Student: The target is a bacterial DUF4315 family protein: MNPKILKLTEEIDKITHRIKSLEARLIELKAQKDELEKTEIVEMVRSVSATPEELAAFIRAFRETGGAPDHFKTQEDNVNENE

The starting minibinder is: SLDEAIMRLEELYLELAEAEDAEDLDAQAETLEEIIDTSEYIEDNYREEAPRAYYMAQSLAKEARKQLRRIRS

Here is the predicted structure of the unmutated complex.
């Protein structure tokens, strides 16, 4: 085989493998994120020795943060917007 | 819409608080039924678009059914 063709084939194979590996990692990270979000939200609702007022405040905060879809939004968690 | 349904849930929990303060079991049960209905609407329509809202609604419906059973047992 032409040495240039062999080198290109090897580079293509390496890049292809890395893409597949990154895609697998992305799927795993999305699954981990979904499970943590589920657990967080379920735990917040299940800490419902909370009163209906506290649940209303949680729901308001959830609505106002758009469900806080990313981890960078957590520092903007404002449970009450009373003004 | 999703935003309207979440806002409705907030209003319903404020109504539930008033019903609990008044010790009005019929109002509590009626409000809990509305919470369940609104939560199920979110579950049925927004699972893919808003998975966090789906999980919230699922949990709220489960707890509301539990509370309703206690009131009506």
């Amino acid at each position: 085989m032409n040495p240039k063709i062999l080198k290109l084939t090897e580079e293509i194979d390496k890049i292809t493998h890395r893409i597949k590996s990154l895609e697998a990692r992305l799927i795993e990270l999305k699954a981990q994120k979904d499970e943590l979000e589920k657990t967080e939200i379920v735990e917040m609702v299940r800490s419902v020795s909370a009163t209906p007022e506290e649940l209303a405040a949680f729901i308001r905060a959830f609505r106002e943060t758009g469900g806080a879809p990313d981890h960078f939004k957590t520092q903007e968690d404002n449970v009450n917007e009373n003004e | 819409s999703l935003d309207e349904a979440i806002m409705r849930l907030e209003e319903l929990y404020l109504e539930l608080a008033e019903a609990e303060d008044a010790e009005d079991l019929d109002a509590q049960a009626e409000t809990l039924e509305e919470i369940i209905d609104t939560s199920e609407y979110i579950e049925d329509n927004y699972r893919e678009e808003a998975p966090r809202a789906y999980y919230m609604a699922q949990s709220l419906a489960k707890e509301a059914r539990k509370q309703l059973r206690r009131i009506r047992s």

Tutor: The structures and the binding verdicts drawn from them are all computed, not measured.

Student: Would D3→N with Y55→F in the binder help or hurt the interaction?

Tutor: Neither, really, in the prediction. N3, in helix 1, still touches the target's R63 but loses the salt bridge. F55, in helix 3, lies against the target's K38 and I41 as tyrosine does, so the hydroxyl seems dispensable. The starting design stays.

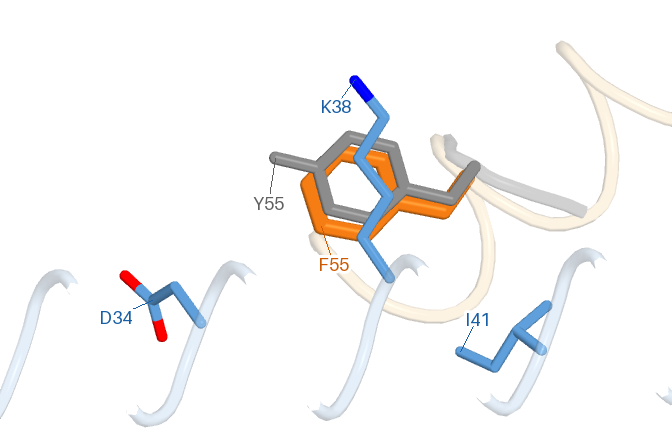
Y55→F beside target D34, K38 and I41, with the old side chain gray, the new one orange and target residues blue. These views use one predicted model apiece and draw its polar contacts as dashes; the discussion ignores those that don't recur across predictions.

Student: State how E20→Y with M56→W alters the interaction.

Tutor: The predicted interaction is greatly diminished, with no reliable placement of the binder. Originally E20 touches the target's P52, and M56 rests against its F58 and F62. Tryptophan may be too bulky there, but either substitution could be responsible.

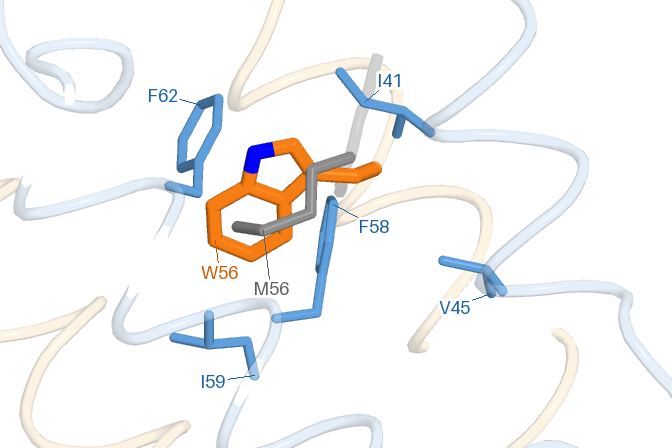
M56→W with target I41, V45, F58, I59 and F62.

Student: Explain what E10→F with R52→M does to binding.

Tutor: It severely impairs predicted binding and leaves the pose uncertain. E10 normally forms a salt bridge with the target's R60, while R52 pairs with its E37 and hydrogen-bonds to its G67 backbone. Neither greasy replacement can make those bonds.

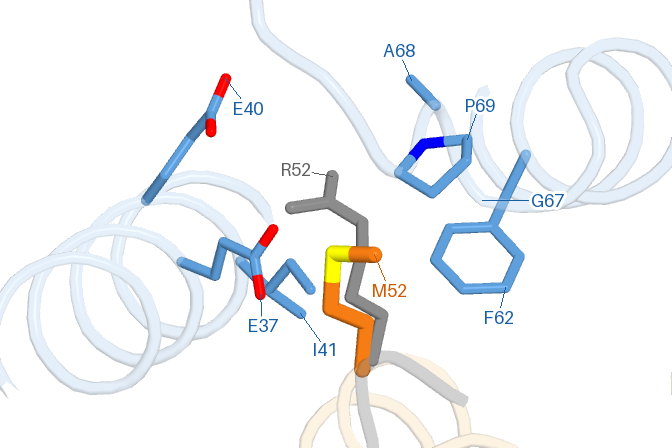
R52→M, laid onto the earlier design's pose, with target E37, I41, F62 and G67.

Student: E10→R with E63→K: good idea or bad idea?

Tutor: Bad idea; predicted binding drops sharply, and no dependable pose emerges. Arginine at 10 would face the target's R60, turning attraction into likely repulsion. The binder's E63 only grazes the target's R46, though lysine could add a second mismatch.

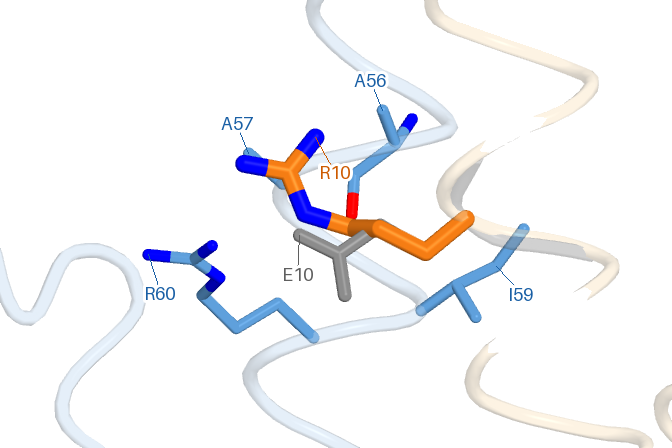
E10→R, laid onto the earlier design's pose, with target A56, I59 and R60.

Student: Would Y55→K with S59→K help or hurt?

Tutor: Hurt, the prediction says, and the binder's position becomes doubtful. Y55 covers the target's K38 and I41, and S59 touches its V45. Two positive charges probably suit that partly greasy, partly positive surface poorly.

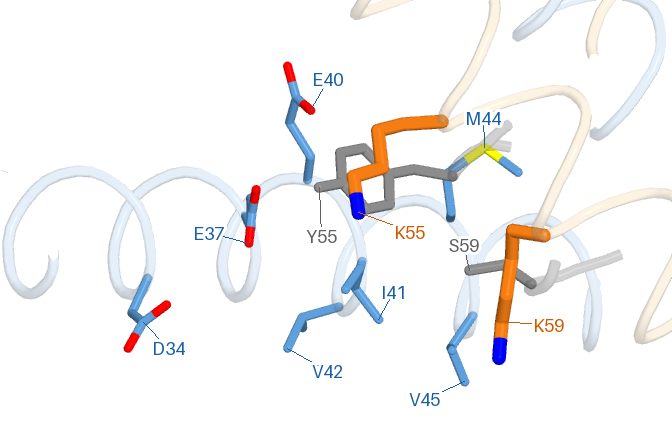
Y55→K and S59→K with target E37, I41, V42 and V45.

Student: How does L16→M with E63→Y alter the interaction?

Tutor: It leaves the predicted interaction about the same. M16 keeps leucine's contact with the target's P52, and Y63 reaches its L55. Elsewhere, the binder's E10 takes over from D3 in pairing with target R63, while L9 and A17 each lose a contact. The gains and losses may cancel, and the starting design remains the best so far.

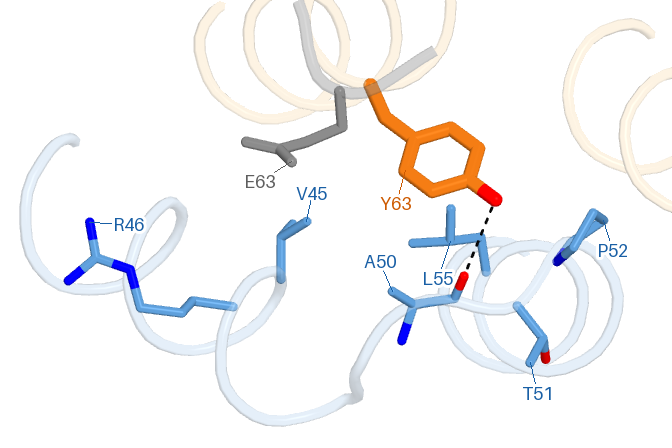
E63→Y with target V45, R46, P52 and L55.

Student: Explain what I6→G with L9→F does.

Tutor: It impairs predicted binding. I6 nestles against the target's F62 and R63, whereas glycine hardly reaches the surface and tends to loosen helices. F9 merely keeps leucine's contact with target I59. The binder's A53 also leaves target F62, and its R52 loses the backbone hydrogen bond, suggesting a looser fit overall.

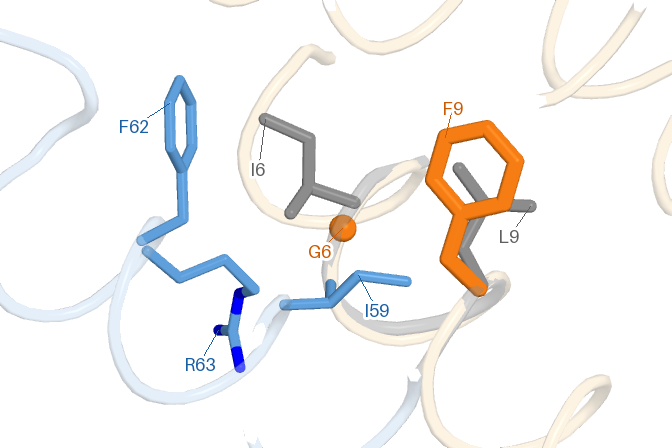
I6→G and L9→F with target I59, F62 and R63.

Student: Y55→F with S59→Y: good or bad for binding?

Tutor: Good; predicted affinity rises, making this the best design so far, and both substitutions carry forward. Serine touches only the target's V45, but Y59 spreads a ring over both V42 and V45. F55 shifts from the target's I41 toward D34, keeping K38. Since Y55→F appears in the neutral first round, Y59 is the likelier contributor, though it is not tested alone.

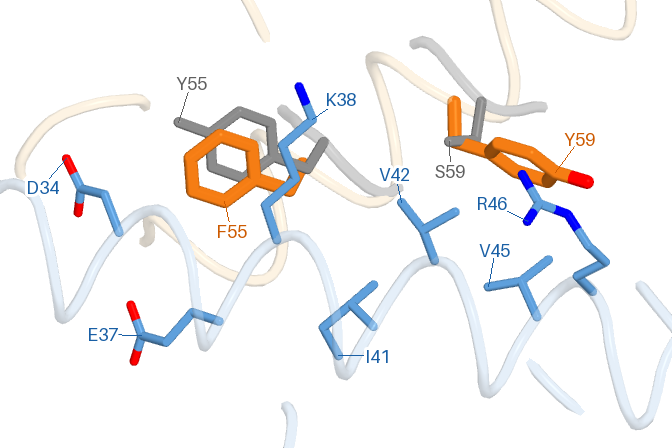
Y55→F and S59→Y with target D34, K38, I41, V42 and V45.

Student: Would Y13→W with R52→M help or hurt?

Tutor: Hurt, as modelled. W13 touches the same target residues as tyrosine: P52, L55, A56 and I59. In the best design so far, R52 pairs with the target's E40 and hydrogen-bonds to its G67 backbone. Methionine keeps much of the packing but neither bond, which may explain the decline.

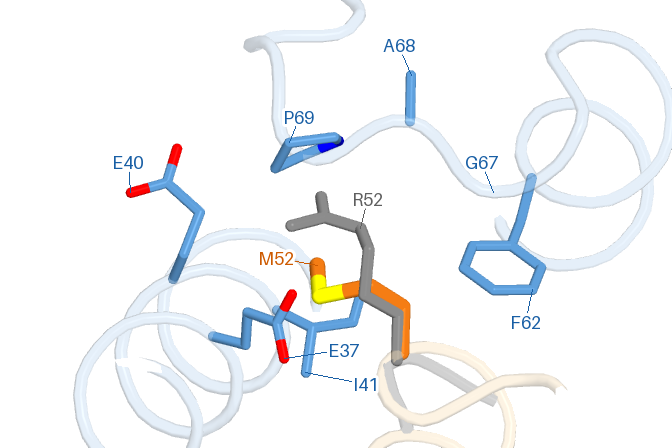
R52→M with target E37, E40, I41, F62, G67 and P69.

Student: State how D3→N with P51→G changes the interaction.

Tutor: The computed interaction is greatly diminished. N3 again loses its salt bridge to the target's R63, a loss tolerated in round one. The binder's P51 just brushes target D34 and E37, and glycine makes no consistent contact. The salt bridge from the binder's loop residue R47 to target D34 also disappears. Perhaps rigid proline holds the start of helix 3 and that loop in place.

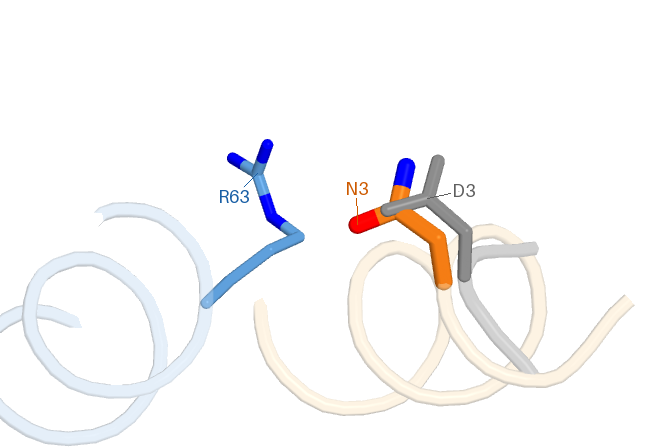
D3→N beside target R63.

Student: What does M56→F with Y59→F do to binding?

Tutor: It impairs predicted binding. F56 adds the target's I41, V45 and I59 to methionine's F58 and F62, while F59 keeps target V42 and V45 and adds R46. These contacts don't explain the decline, but they show that touching more residues need not mean a better fit.

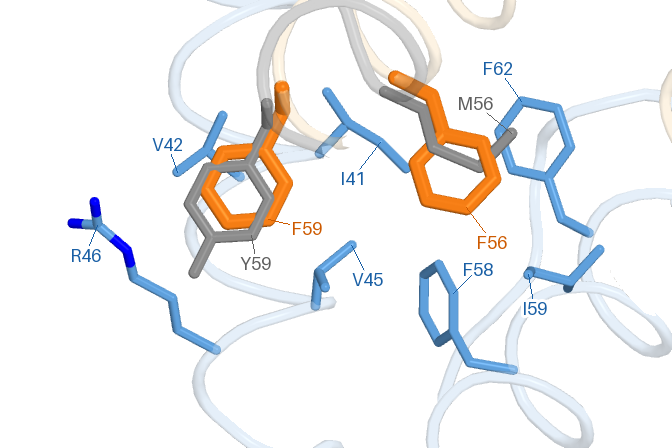
M56→F and Y59→F with target I41, V42, V45, R46, F58, I59 and F62.

Student: E10→L with A53→V: good idea or bad?

Tutor: Bad; expected binding falls steeply, with no trustworthy pose. Leucine cannot replace E10's salt bridge to the target's R60. A53 sits against the target's F62, where a branched valine may also be crowded.

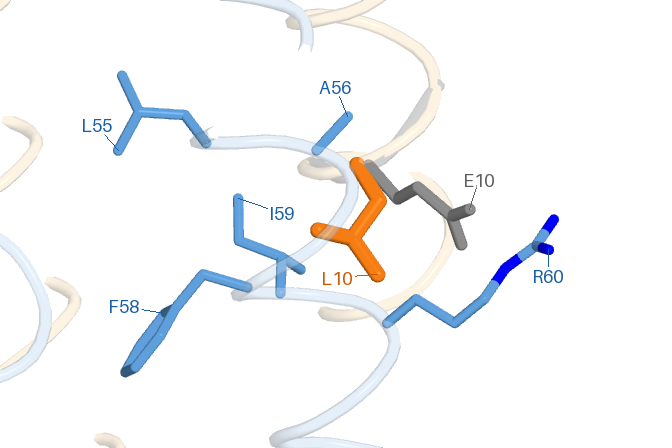
E10→L, laid onto the earlier design's pose, with target A56, I59 and R60.

Student: Would L9→H with E10→I help or hurt?

Tutor: Hurt badly, by prediction, and the pose is again unresolved. Histidine puts a polar ring where L9 meets the target's I59, and isoleucine removes the charge facing its R60. Every round that strips the acid from position 10 fares very poorly, although each includes another substitution.

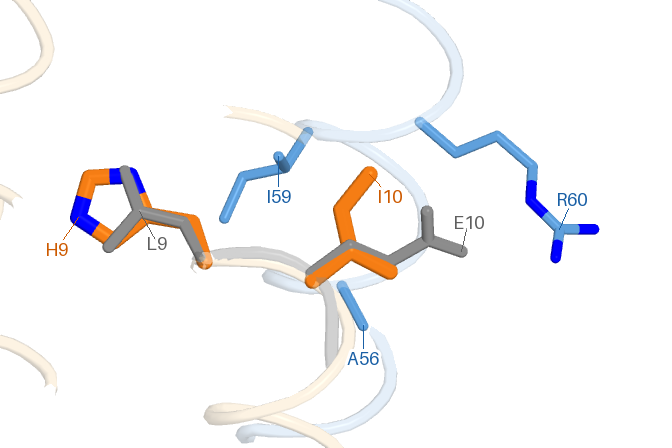
L9→H and E10→I, laid onto the earlier design's pose, with target A56, I59 and R60.

Student: State how I6→L with R52→Y alters the interaction.

Tutor: The predicted interaction is enhanced, so both are kept in a new best design so far. L6 adds the target's I59 to F62 and R63. Y52 gives up arginine's salt bridge and backbone bond, but hydrogen-bonds to the target's E40 and lies against its E37, I41, F62, A68 and P69. A ring with a polar tip plausibly suits this mix of greasy and acidic residues. The binder's E10 also gains a salt bridge to target R63, though it and L9 leave target I59. The credit can't be divided between the substitutions.

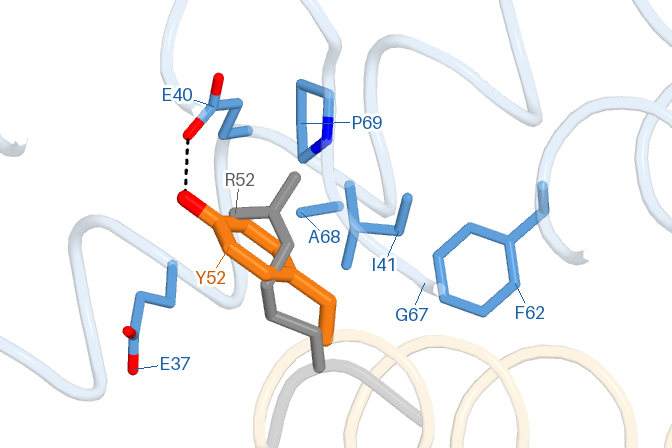
R52→Y with target E37, E40, I41, F62, A68 and P69.

Student: Explain what L16→E with F55→I does.

Tutor: It strongly impairs predicted binding. E16 still touches the target's P52, but sets a charge against a nonpolar ring. I55 trades the target's D34 for I41, and the binder loses R47's salt bridge to D34 and P51's contact with target E37. The flat ring at 55 may help seat this end of the helix.

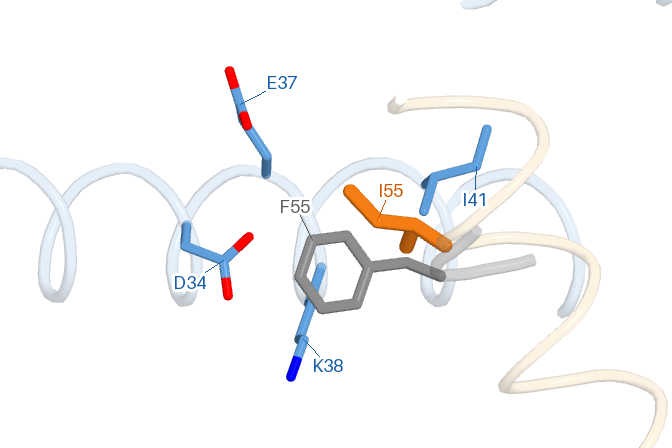
F55→I with target D34, E37, K38 and I41.

Student: E10→D with F55→V: good idea or bad idea?

Tutor: Bad idea; modelled binding drops a long way. The shorter D10 pairs with the target's R60 but no longer with R63. V55 keeps only target K38, losing D34 and E37. The binder's R47 and P51 lose the same contacts as with isoleucine at 55, and its Y52 switches its hydrogen bond from target E40 to E37. Both shortened side chains may contribute.

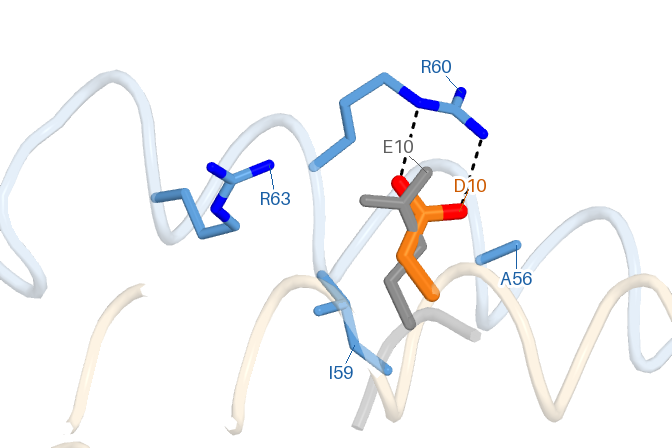
E10→D with target A56, I59, R60 and R63.

Student: Would Y52→L with Y59→I help or hurt?

Tutor: Hurt considerably, according to the prediction. L52 keeps the target's E37, I41 and F62 but loses E40, with its hydrogen bond, and the loop residues A68 and P69. Y59 now spans target V42, V45 and R46, whereas isoleucine reaches only V45. The smaller side chains seem unable to cover the same ground.

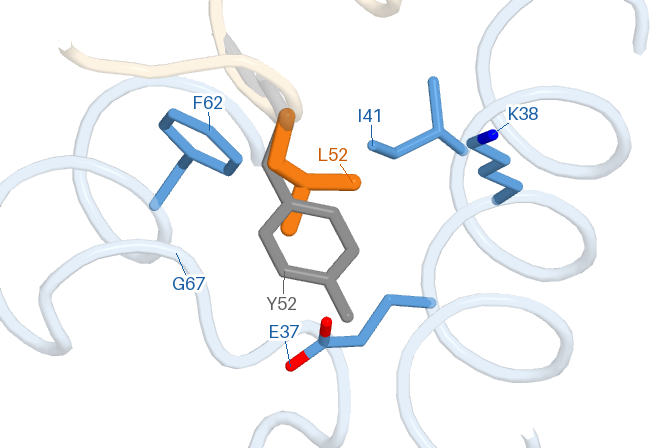
Y52→L, with the old binder laid onto the new pose, beside target E37, K38, I41, F62 and G67.

Student: Which design is best overall, and what does this target want?

Tutor: The best carries I6→L, R52→Y, Y55→F and S59→Y. It is predicted to bind far better than the start, with a confidently modelled interface: SLDEALMRLEELYLELAEAEDAEDLDAQAETLEEIIDTSEYIEDNYREEAPYAYFMAQYLAKEARKQLRRIRS

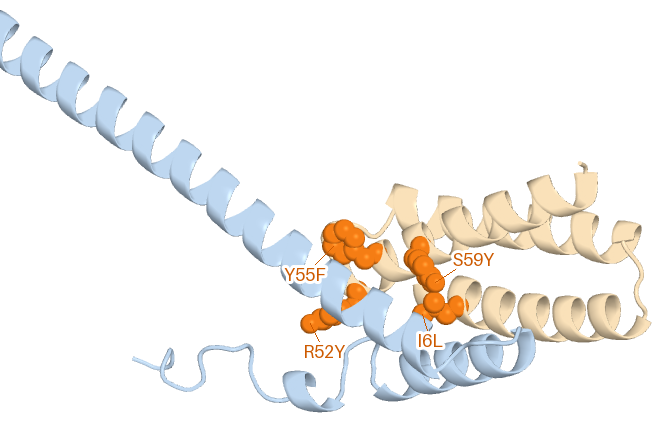
The final complex, with the target pale blue, the binder pale orange and side chains that differ from the start as orange spheres.

Tutor: Because the substitutions come in pairs, individual preferences are inferences. On binder helix 1, the predictions favor glutamate at 10, reaching the target's R60 and R63, and leucine at 6 against its I59 and F62. Y13 covers the target's patch from P52 to I59 throughout the successive best designs.

On helix 3, they favor tyrosine at 52, bonding to target E40 and reaching its loop, phenylalanine at 55 against target D34, E37 and K38, and tyrosine at 59 over target V42 and V45. They also favor keeping proline at 51 and flexible methionine at 56, beside target F58 and F62.

They argue against greasy, positive or shorter side chains at 10, glycine at 6 or 51, aromatic rings at 56, and lysines or branched aliphatic residues at 55 and 59. At 52, they disfavor methionine and leucine, which keep some packing but lack a polar tip.